# Redesigning a minibinder, substitution by substitution

The target is a bacterial S-adenosyl-l-methionine hydroxide adenosyltransferase C-terminal domain-containing protein.

Target sequence: MKVESSPLVVYNDDSITGRVVYIDSFGNAVTNIDKSLFDRVHRARNYTIYIQGPYSKIRYISSGYSSHYPGQIFALFNSLGLLELGVYQGNIATLENINTATEIKIRFDK

Starting binder: PPTLRELKRRIRELHDEEMEIKDRHGLPPGFQPEETDEPYNPDDPQSLLRHVKAQIQATFAEIQRMLQ

Predicted complex (target, then binder):
Amino acid sequence: MKVESSPLVVYNDDSITGRVVYIDSFGNAVTNIDKSLFDRVHRARNYTIYIQGPYSKIRYISSGYSSHYPGQIFALFNSLGLLELGVYQGNIATLENINTATEIKIRFDK
Amino acid sequence: PPTLRELKRRIRELHDEEMEIKDRHGLPPGFQPEETDEPYNPDDPQSLLRHVKAQIQATFAEIQRMLQ
Repeated sequence: MKVESSPLVVYNDDSITGRVVYIDSFGNAVTNIDKSLFDRVHRARNYTIYIQGPYSKIRYISSGYSSHYPGQIFALFNSLGLLELGVYQGNIATLENINTATEIKIRFDK
Repeated sequence: PPTLRELKRRIRELHDEEMEIKDRHGLPPGFQPEETDEPYNPDDPQSLLRHVKAQIQATFAEIQRMLQ
């Protein structure tokens, strides 16, 4: 368990649970889930990122240049190494009703 | 006319469909179909994905108009 000035991230062998800690001027949601933790738990498995429960799912984290289209929901690790969620040419915070307490859960396939 | 709530539900369903098509055809989650003028072909996974992508873009544009 990491201890920071930001909220707690909880994890086990099959999941990581964090939350949105910042929403930028474009409405992108920055979480407290860092890449080093993700890489330690991931173990080359498929995974699903849940926004506030079972209804909004992202199964892909961008690793470089990729084609995006308007309305595409995406995830990436930003320049600070934090998982960041967005929607191309849009505001994911408005689209998904995200605020700075929204839970983000990553579940890894067994 | 559809409500914002209905459009948000629709776009979520389309995102799920996009994932299901990729899963069903063994395509990676980040796969993007090539743009083309070829007609719709339901037997071609790339054609299915282009169709879903077009529906996502249209639904998103409607959501954006309602949020302005």

Every structure and binding effect here is computed rather than measured.

## K53W and F60H

Q: How do K to W at position 53 and F to H at position 60 look for binding? In the binder's second helix, K53 rests on target Y69, and F60 covers target P70, G71, V87, Q89 and G90.

A: Unremarkable, with predicted binding about unchanged. W53 adds a hydrogen bond to Y69, while H60 gives up V87 and G90 but bonds to the Q89 backbone. Gains and losses may cancel. The starting design stays.

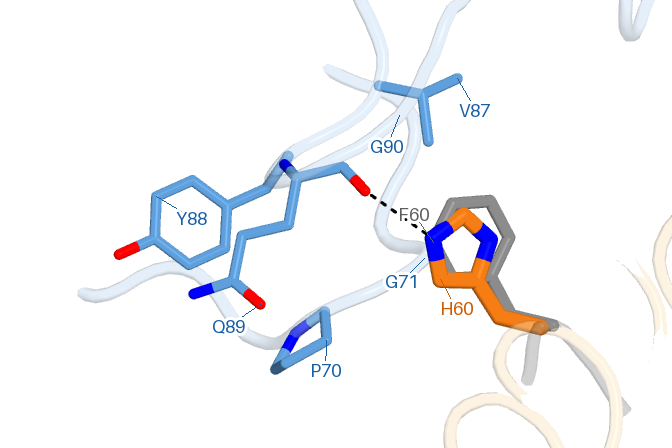
F60H beside target P70, G71, V87 and Q89, with the old side chain gray, the new one orange and target residues blue. Each close-up shows one of several predicted models, with close polar atoms joined by dashes; the text goes by what most predictions agree on, which may be fewer bonds.

## D23S and Q57L

Q: How does a mutant with D to S at position 23 and Q to L at position 57 stack up? Binder D23 forms a salt bridge with target R59, and binder Q57 lies against target Y69 and P70.

A: Far behind the best design so far in predicted binding. The complex cannot be modelled with confidence. Losing the salt bridge may contribute, but either substitution could be responsible.

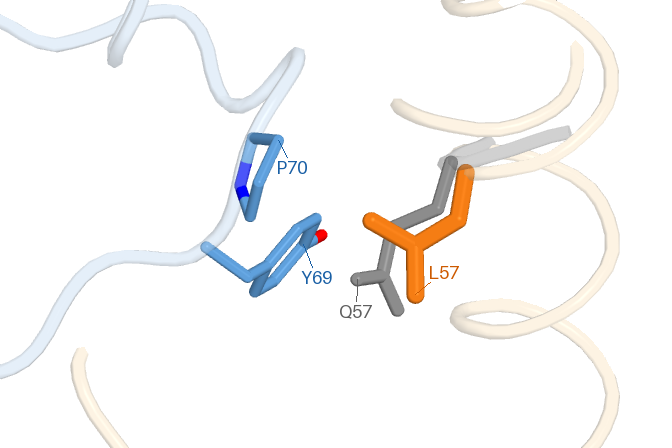
Q57L with target Y69 and P70.

## M19I

Q: M to I at position 19: keep or toss? M19, in the binder's first helix, leans on target R59.

A: Keep; predicted binding improves greatly, making this the best design so far. I19 touches target K57 as well as R59. Its stiffer, branched side chain probably sits well against the hydrocarbon stems of these charged residues.

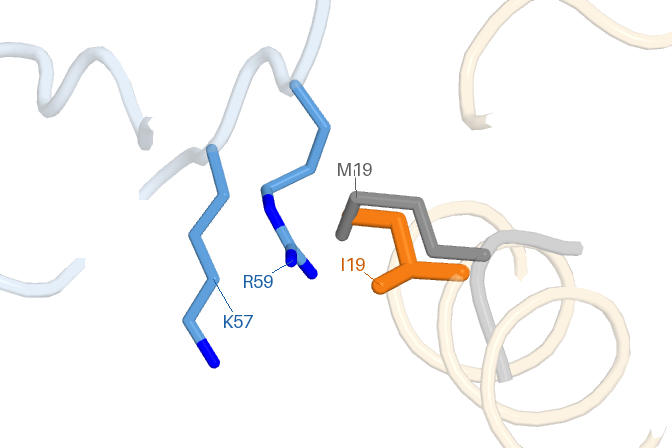
M19I with target K57 and R59.

## K53N

Q: How does K to N at position 53 look for binding? The binder's lysine lies along target Y69.

A: Poor; predicted binding deteriorates. N53 keeps the contact and adds a hydrogen bond to Y69. Short asparagine may offer the ring less nonpolar surface than lysine or tryptophan does.

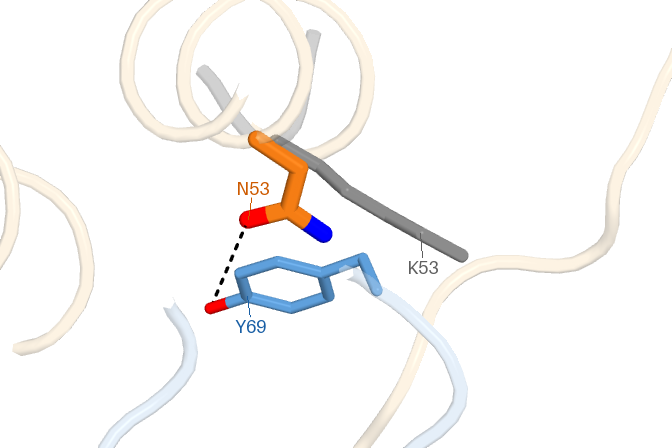
K53N with target Y69.

## I56L

Q: How does I to L at position 56 stack up? I56, in the binder's second helix, nestles against target Y69 and G71.

A: Far behind the best design so far in predicted binding. L56 only grazes those residues, and binder E18 loses its hydrogen bond to Y69. Leucine matches isoleucine in size, so the branching pattern seems to matter.

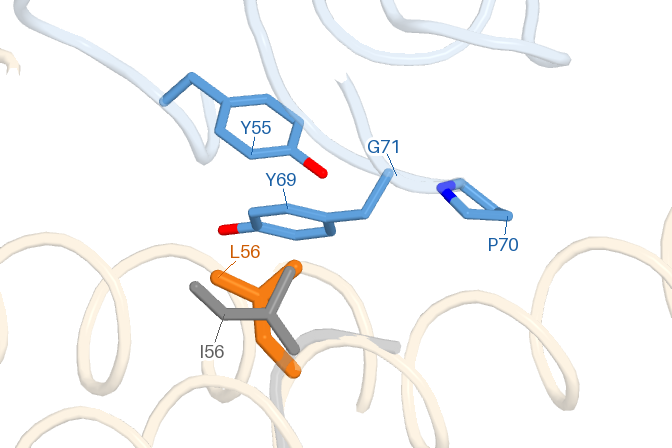
I56L with target Y69 and G71.

## R12F

Q: R to F at position 12: keep or toss? R12, in the binder's first helix, just brushes target S56.

A: Either; predicted binding hardly moves, and R12 stays. F12 spreads over target I51, S56, K57, I73 and E96, but binder I19 loses target K57 and binder P29 loses target R59. The new packing may merely offset such losses.

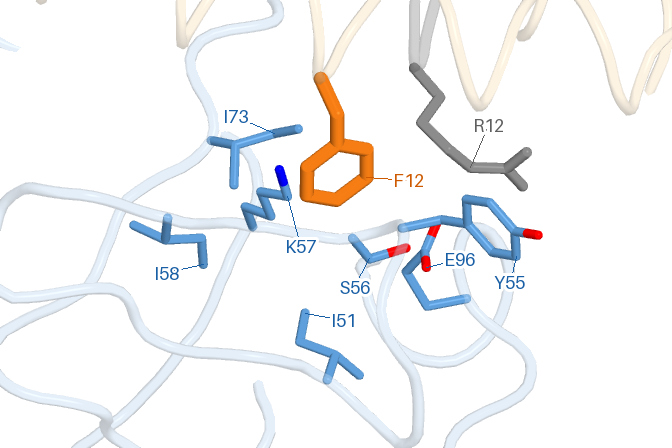
R12F with target I51, S56, K57, I73 and E96.

## I56G

Q: How does I to G at position 56 look for binding? The binder's isoleucine meets target Y69 and G71.

A: Very poor; predicted binding falls sharply. G56 makes no lasting contact, and binder H15 loses its hydrogen bond to the target's G71 backbone. Glycine probably leaves a gap and may loosen the helix.

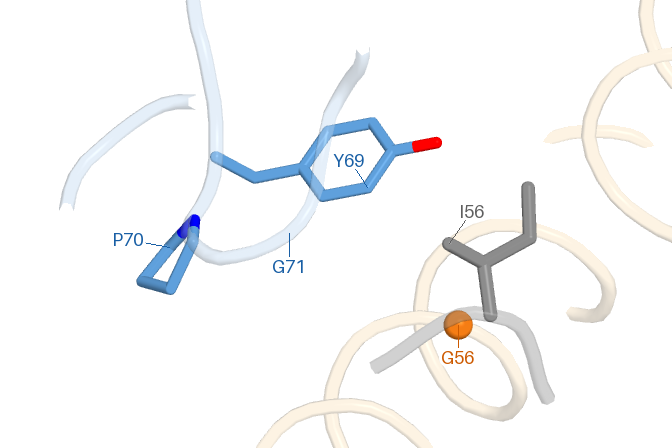
I56G with target Y69, P70 and G71.

## G30R and Q64M

Q: How do G to R at position 30 and Q to M at position 64 stack up? G30, in the binder's loop, skims target Y60, while binder Q64 hydrogen-bonds to the target's Q89 backbone.

A: Far behind the best design so far in predicted binding. R30 settles on Y60 and bonds to the target's I61 backbone, but M64 cannot replace glutamine's bond. That loss, or reduced loop flexibility, could be the cause.

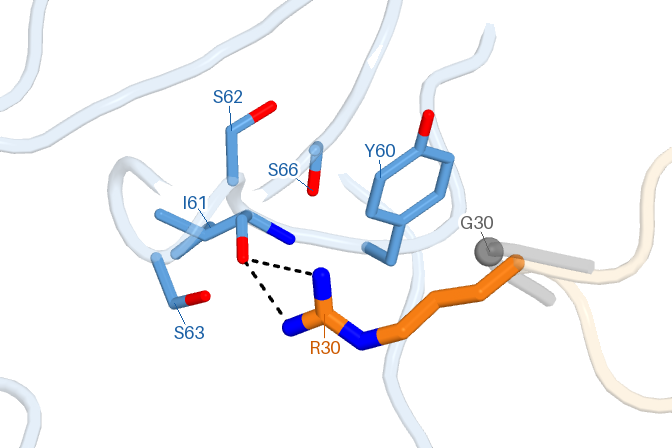
G30R with target Y60 and I61.

## D16F and Q57G

Q: D to F at position 16 with Q to G at position 57: keep or toss? Binder D16 lightly touches target K57, and binder Q57 contacts target Y69 and P70.

A: Either; predicted binding is about the same, and neither substitution is carried forward. F16 lies against target K57, while G57 hardly reaches P70. The glutamine may be dispensable, or F16 may compensate.

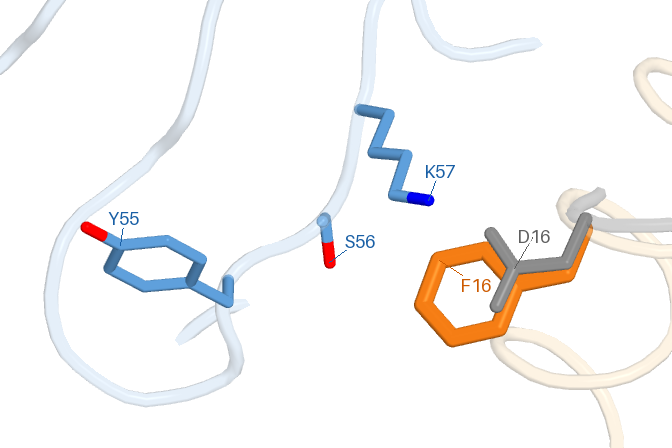
D16F with target Y55, S56 and K57.

## F60Y

Q: How does F to Y at position 60 look for binding? Binder F60 sits against target P70, G71, V87 and Q89.

A: Very poor; predicted binding drops steeply. Y60 of the binder leaves P70 and Q89, reaches target G90 and L95, and bonds to the N91 backbone. Accommodating the extra hydroxyl seems to displace the ring.

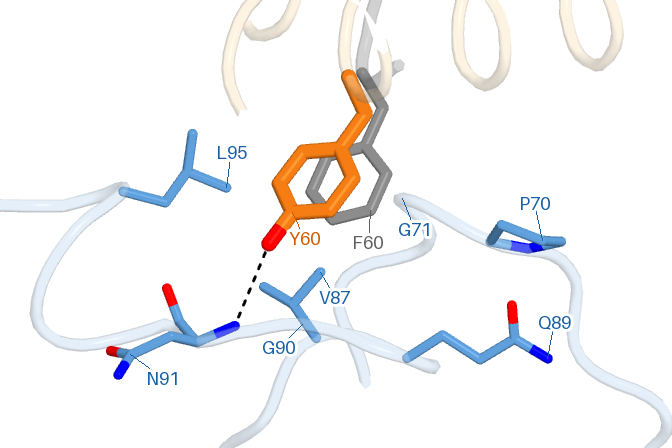
F60Y with target P70, G71, V87, N91 and L95.

## E18F

Q: How does E to F at position 18 stack up? E18, in the binder's first helix, hydrogen-bonds to target Y69.

A: Far behind the best design so far in predicted binding. F18 finds no stable contact with the target. A carboxylate can accept a hydrogen bond from tyrosine's hydroxyl, and losing that partner likely explains the drop.

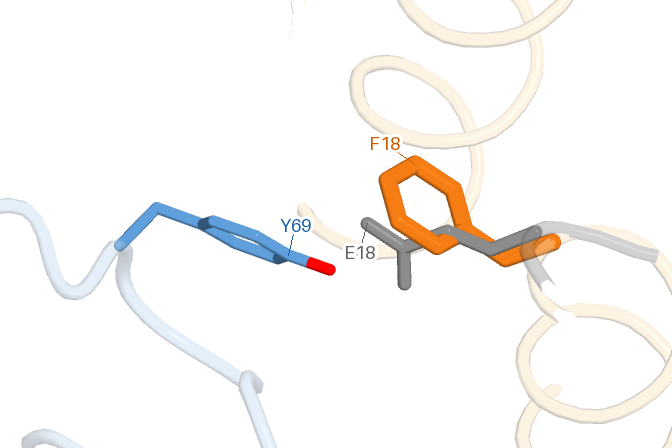
E18F with target Y69.

## P29K

Q: P to K at position 29: keep or toss? P29, in the binder's loop, rests on target R59.

A: Toss; predicted binding worsens greatly. K29 leaves R59, touches target Y60 and hydrogen-bonds to target N46. Proline may hold the loop in a useful shape, and a positive charge may be unwelcome near R59.

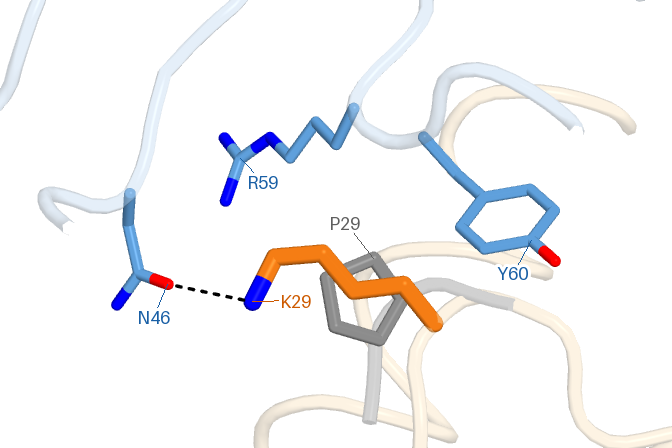
P29K with target N46, R59 and Y60.

## K8V

Q: How does K to V at position 8 look for binding? K8, in the binder's first helix, bonds to the target's T94 backbone and lies against L95.

A: Very poor; predicted binding deteriorates sharply. V8 keeps L95 but loses the hydrogen bond, and binder L67 leaves T94. Lysine probably caps the end of this short target helix, which valine cannot do.

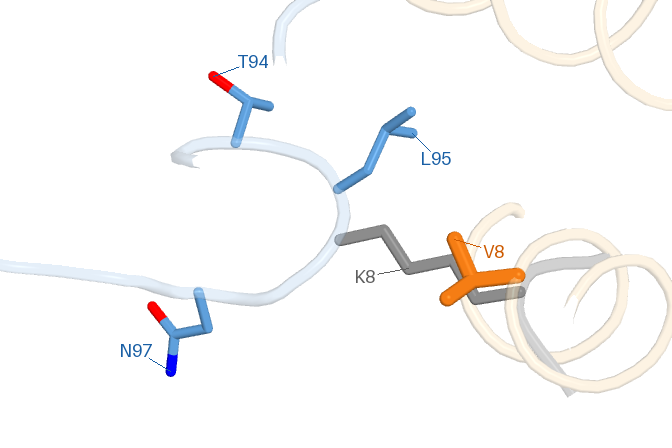
K8V with target T94, L95 and N97.

## I56F

Q: How does I to F at position 56 stack up? Binder I56 sits against target Y69 and G71.

A: Far behind the best design so far in predicted binding. F56 keeps both contacts and adds target Q72, but binder H15 loses its hold on target G71 and I73. The ring probably crowds this spot. Together with leucine and glycine, this suggests a need for isoleucine's particular shape.

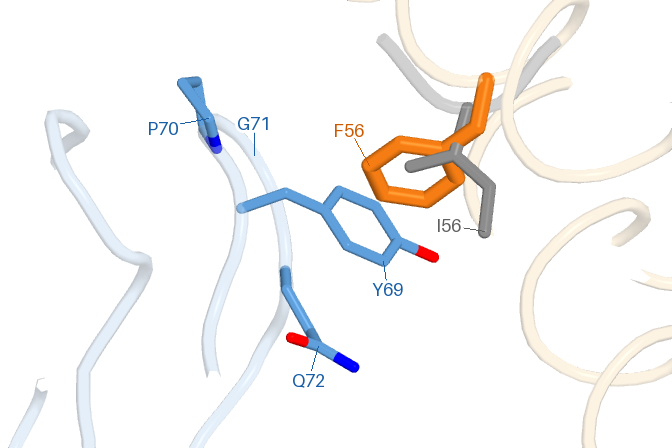
I56F with target Y69, G71 and Q72.

## I11L and H15R

Q: I to L at position 11 with H to R at position 15: keep or toss? In the binder's first helix, I11 grazes target G71 and L95, while H15 bonds to the G71 backbone and touches target I73.

A: Keep; predicted binding improves, and both substitutions join I19 in the best design so far. L11 packs against L95. R15 preserves histidine's contacts and adds a salt bridge to target E96. Nonpolar packing and charge pairing may both help, though their shares cannot be separated.

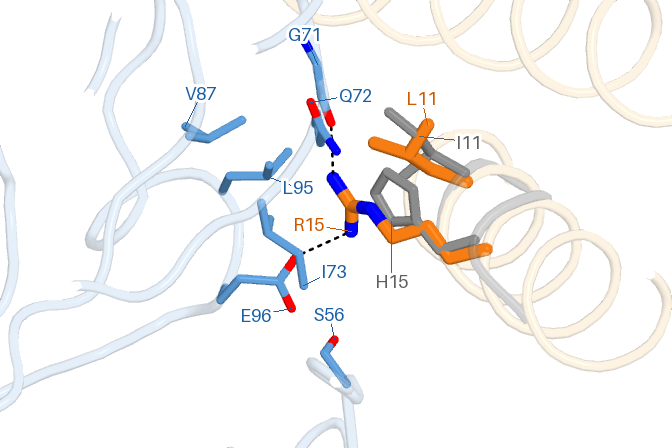
H15R and I11L with target G71, I73, L95 and E96.

## L11I and P29R

Q: How do L to I at position 11 and P to R at position 29 look for binding? Binder L11 contacts target L95, and binder P29 contacts target R59.

A: Poor; predicted binding declines. I11 leaves L95, while R29 touches target N46, R59 and Y60 and bonds to the Y47 and R59 backbones. Binder K8 loses its bond to target T94, and binder R15 its bridge to target E96. These losses may outweigh the gains, but neither substitution is tested alone.

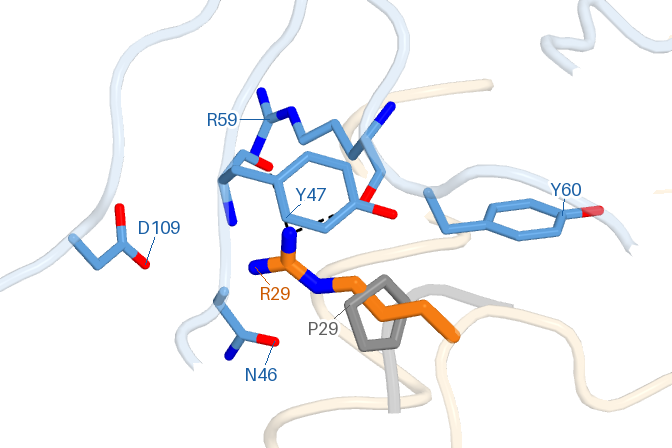
P29R with target N46, Y47, R59 and Y60.

## D23R and I63V

Q: How do D to R at position 23 and I to V at position 63 stack up? Binder D23 pairs with target R59, and I63, in the binder's second helix, touches target L95.

A: Behind the best design so far in predicted binding. R23 has no lasting contact, the shorter V63 scarcely reaches L95, and binder L11 loses L95 too. Both the reversed charge and the thinner packing could contribute.

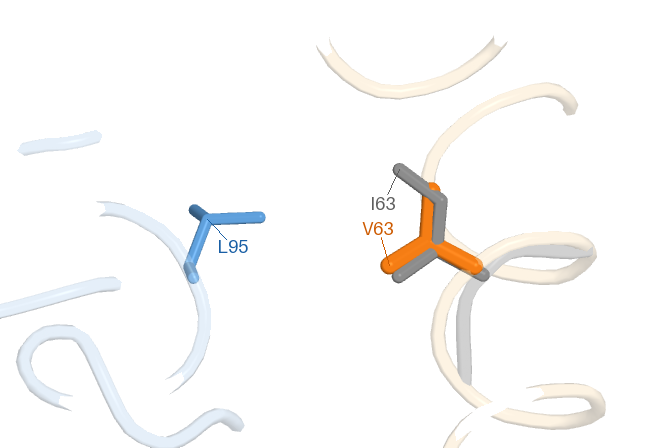
I63V with target L95.

## F60S

Q: F to S at position 60: keep or toss? Binder F60 covers target P70, G71, V87 and Q89.

A: Toss; predicted binding worsens. S60 only brushes target G71, V87 and L95, probably leaving this largely nonpolar patch underfilled. Since tyrosine also fares badly and histidine is tolerated alongside W53, a ring without a protruding hydroxyl seems to suit it.

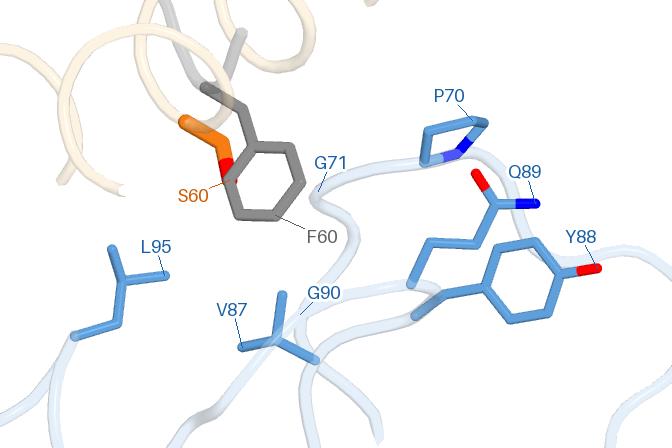
F60S with target P70, G71, V87 and Q89.

## What this target wants from a binder

The best design overall carries I to L at position 11, H to R at position 15 and M to I at position 19. It has a confidently modelled interface and is predicted to bind far better than the start.

Final binder: PPTLRELKRRLRELRDEEIEIKDRHGLPPGFQPEETDEPYNPDDPQSLLRHVKAQIQATFAEIQRMLQ

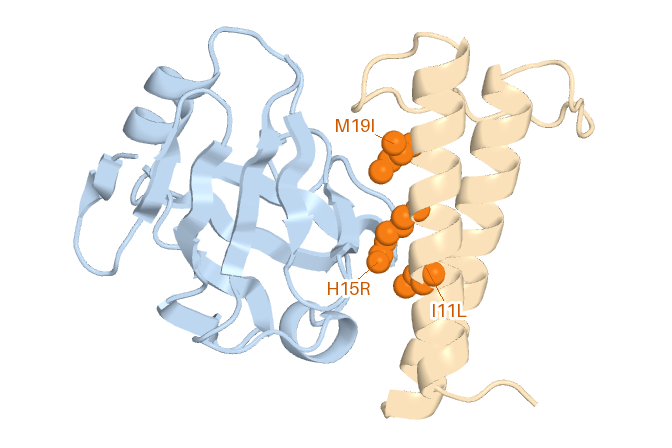
The final complex, with the target pale blue, the binder pale orange and side chains that differ from the start as orange spheres.

The predictions favor closely fitted nonpolar side chains on the binder: isoleucine at 19 against target K57 and R59, isoleucine at 56 against target Y69, and phenylalanine at 60 over target P70, G71 and V87. They also favor a long side chain at 53 beside Y69, and proline in the loop at 29.

Among the binder's polar residues, they favor lysine at 8 for the target's T94 backbone and glutamate at 18 for Y69. Paired substitutions give less certain support to binder L11 and I63 against target L95, binder R15 with target E96, binder D23 with target R59, and binder Q64 with the target's Q89 backbone. Binder position 12 appears tolerant, and 16 and 57 may be.

The predictions argue against reshaping binder position 56, putting tyrosine or serine at 60, placing a positive residue at 29, or trading the hydrogen bonds at 8 and 18 for nonpolar side chains. They favor preserving these interactions over simply adding contacts, since several mutants gain a hydrogen bond and still lose predicted binding.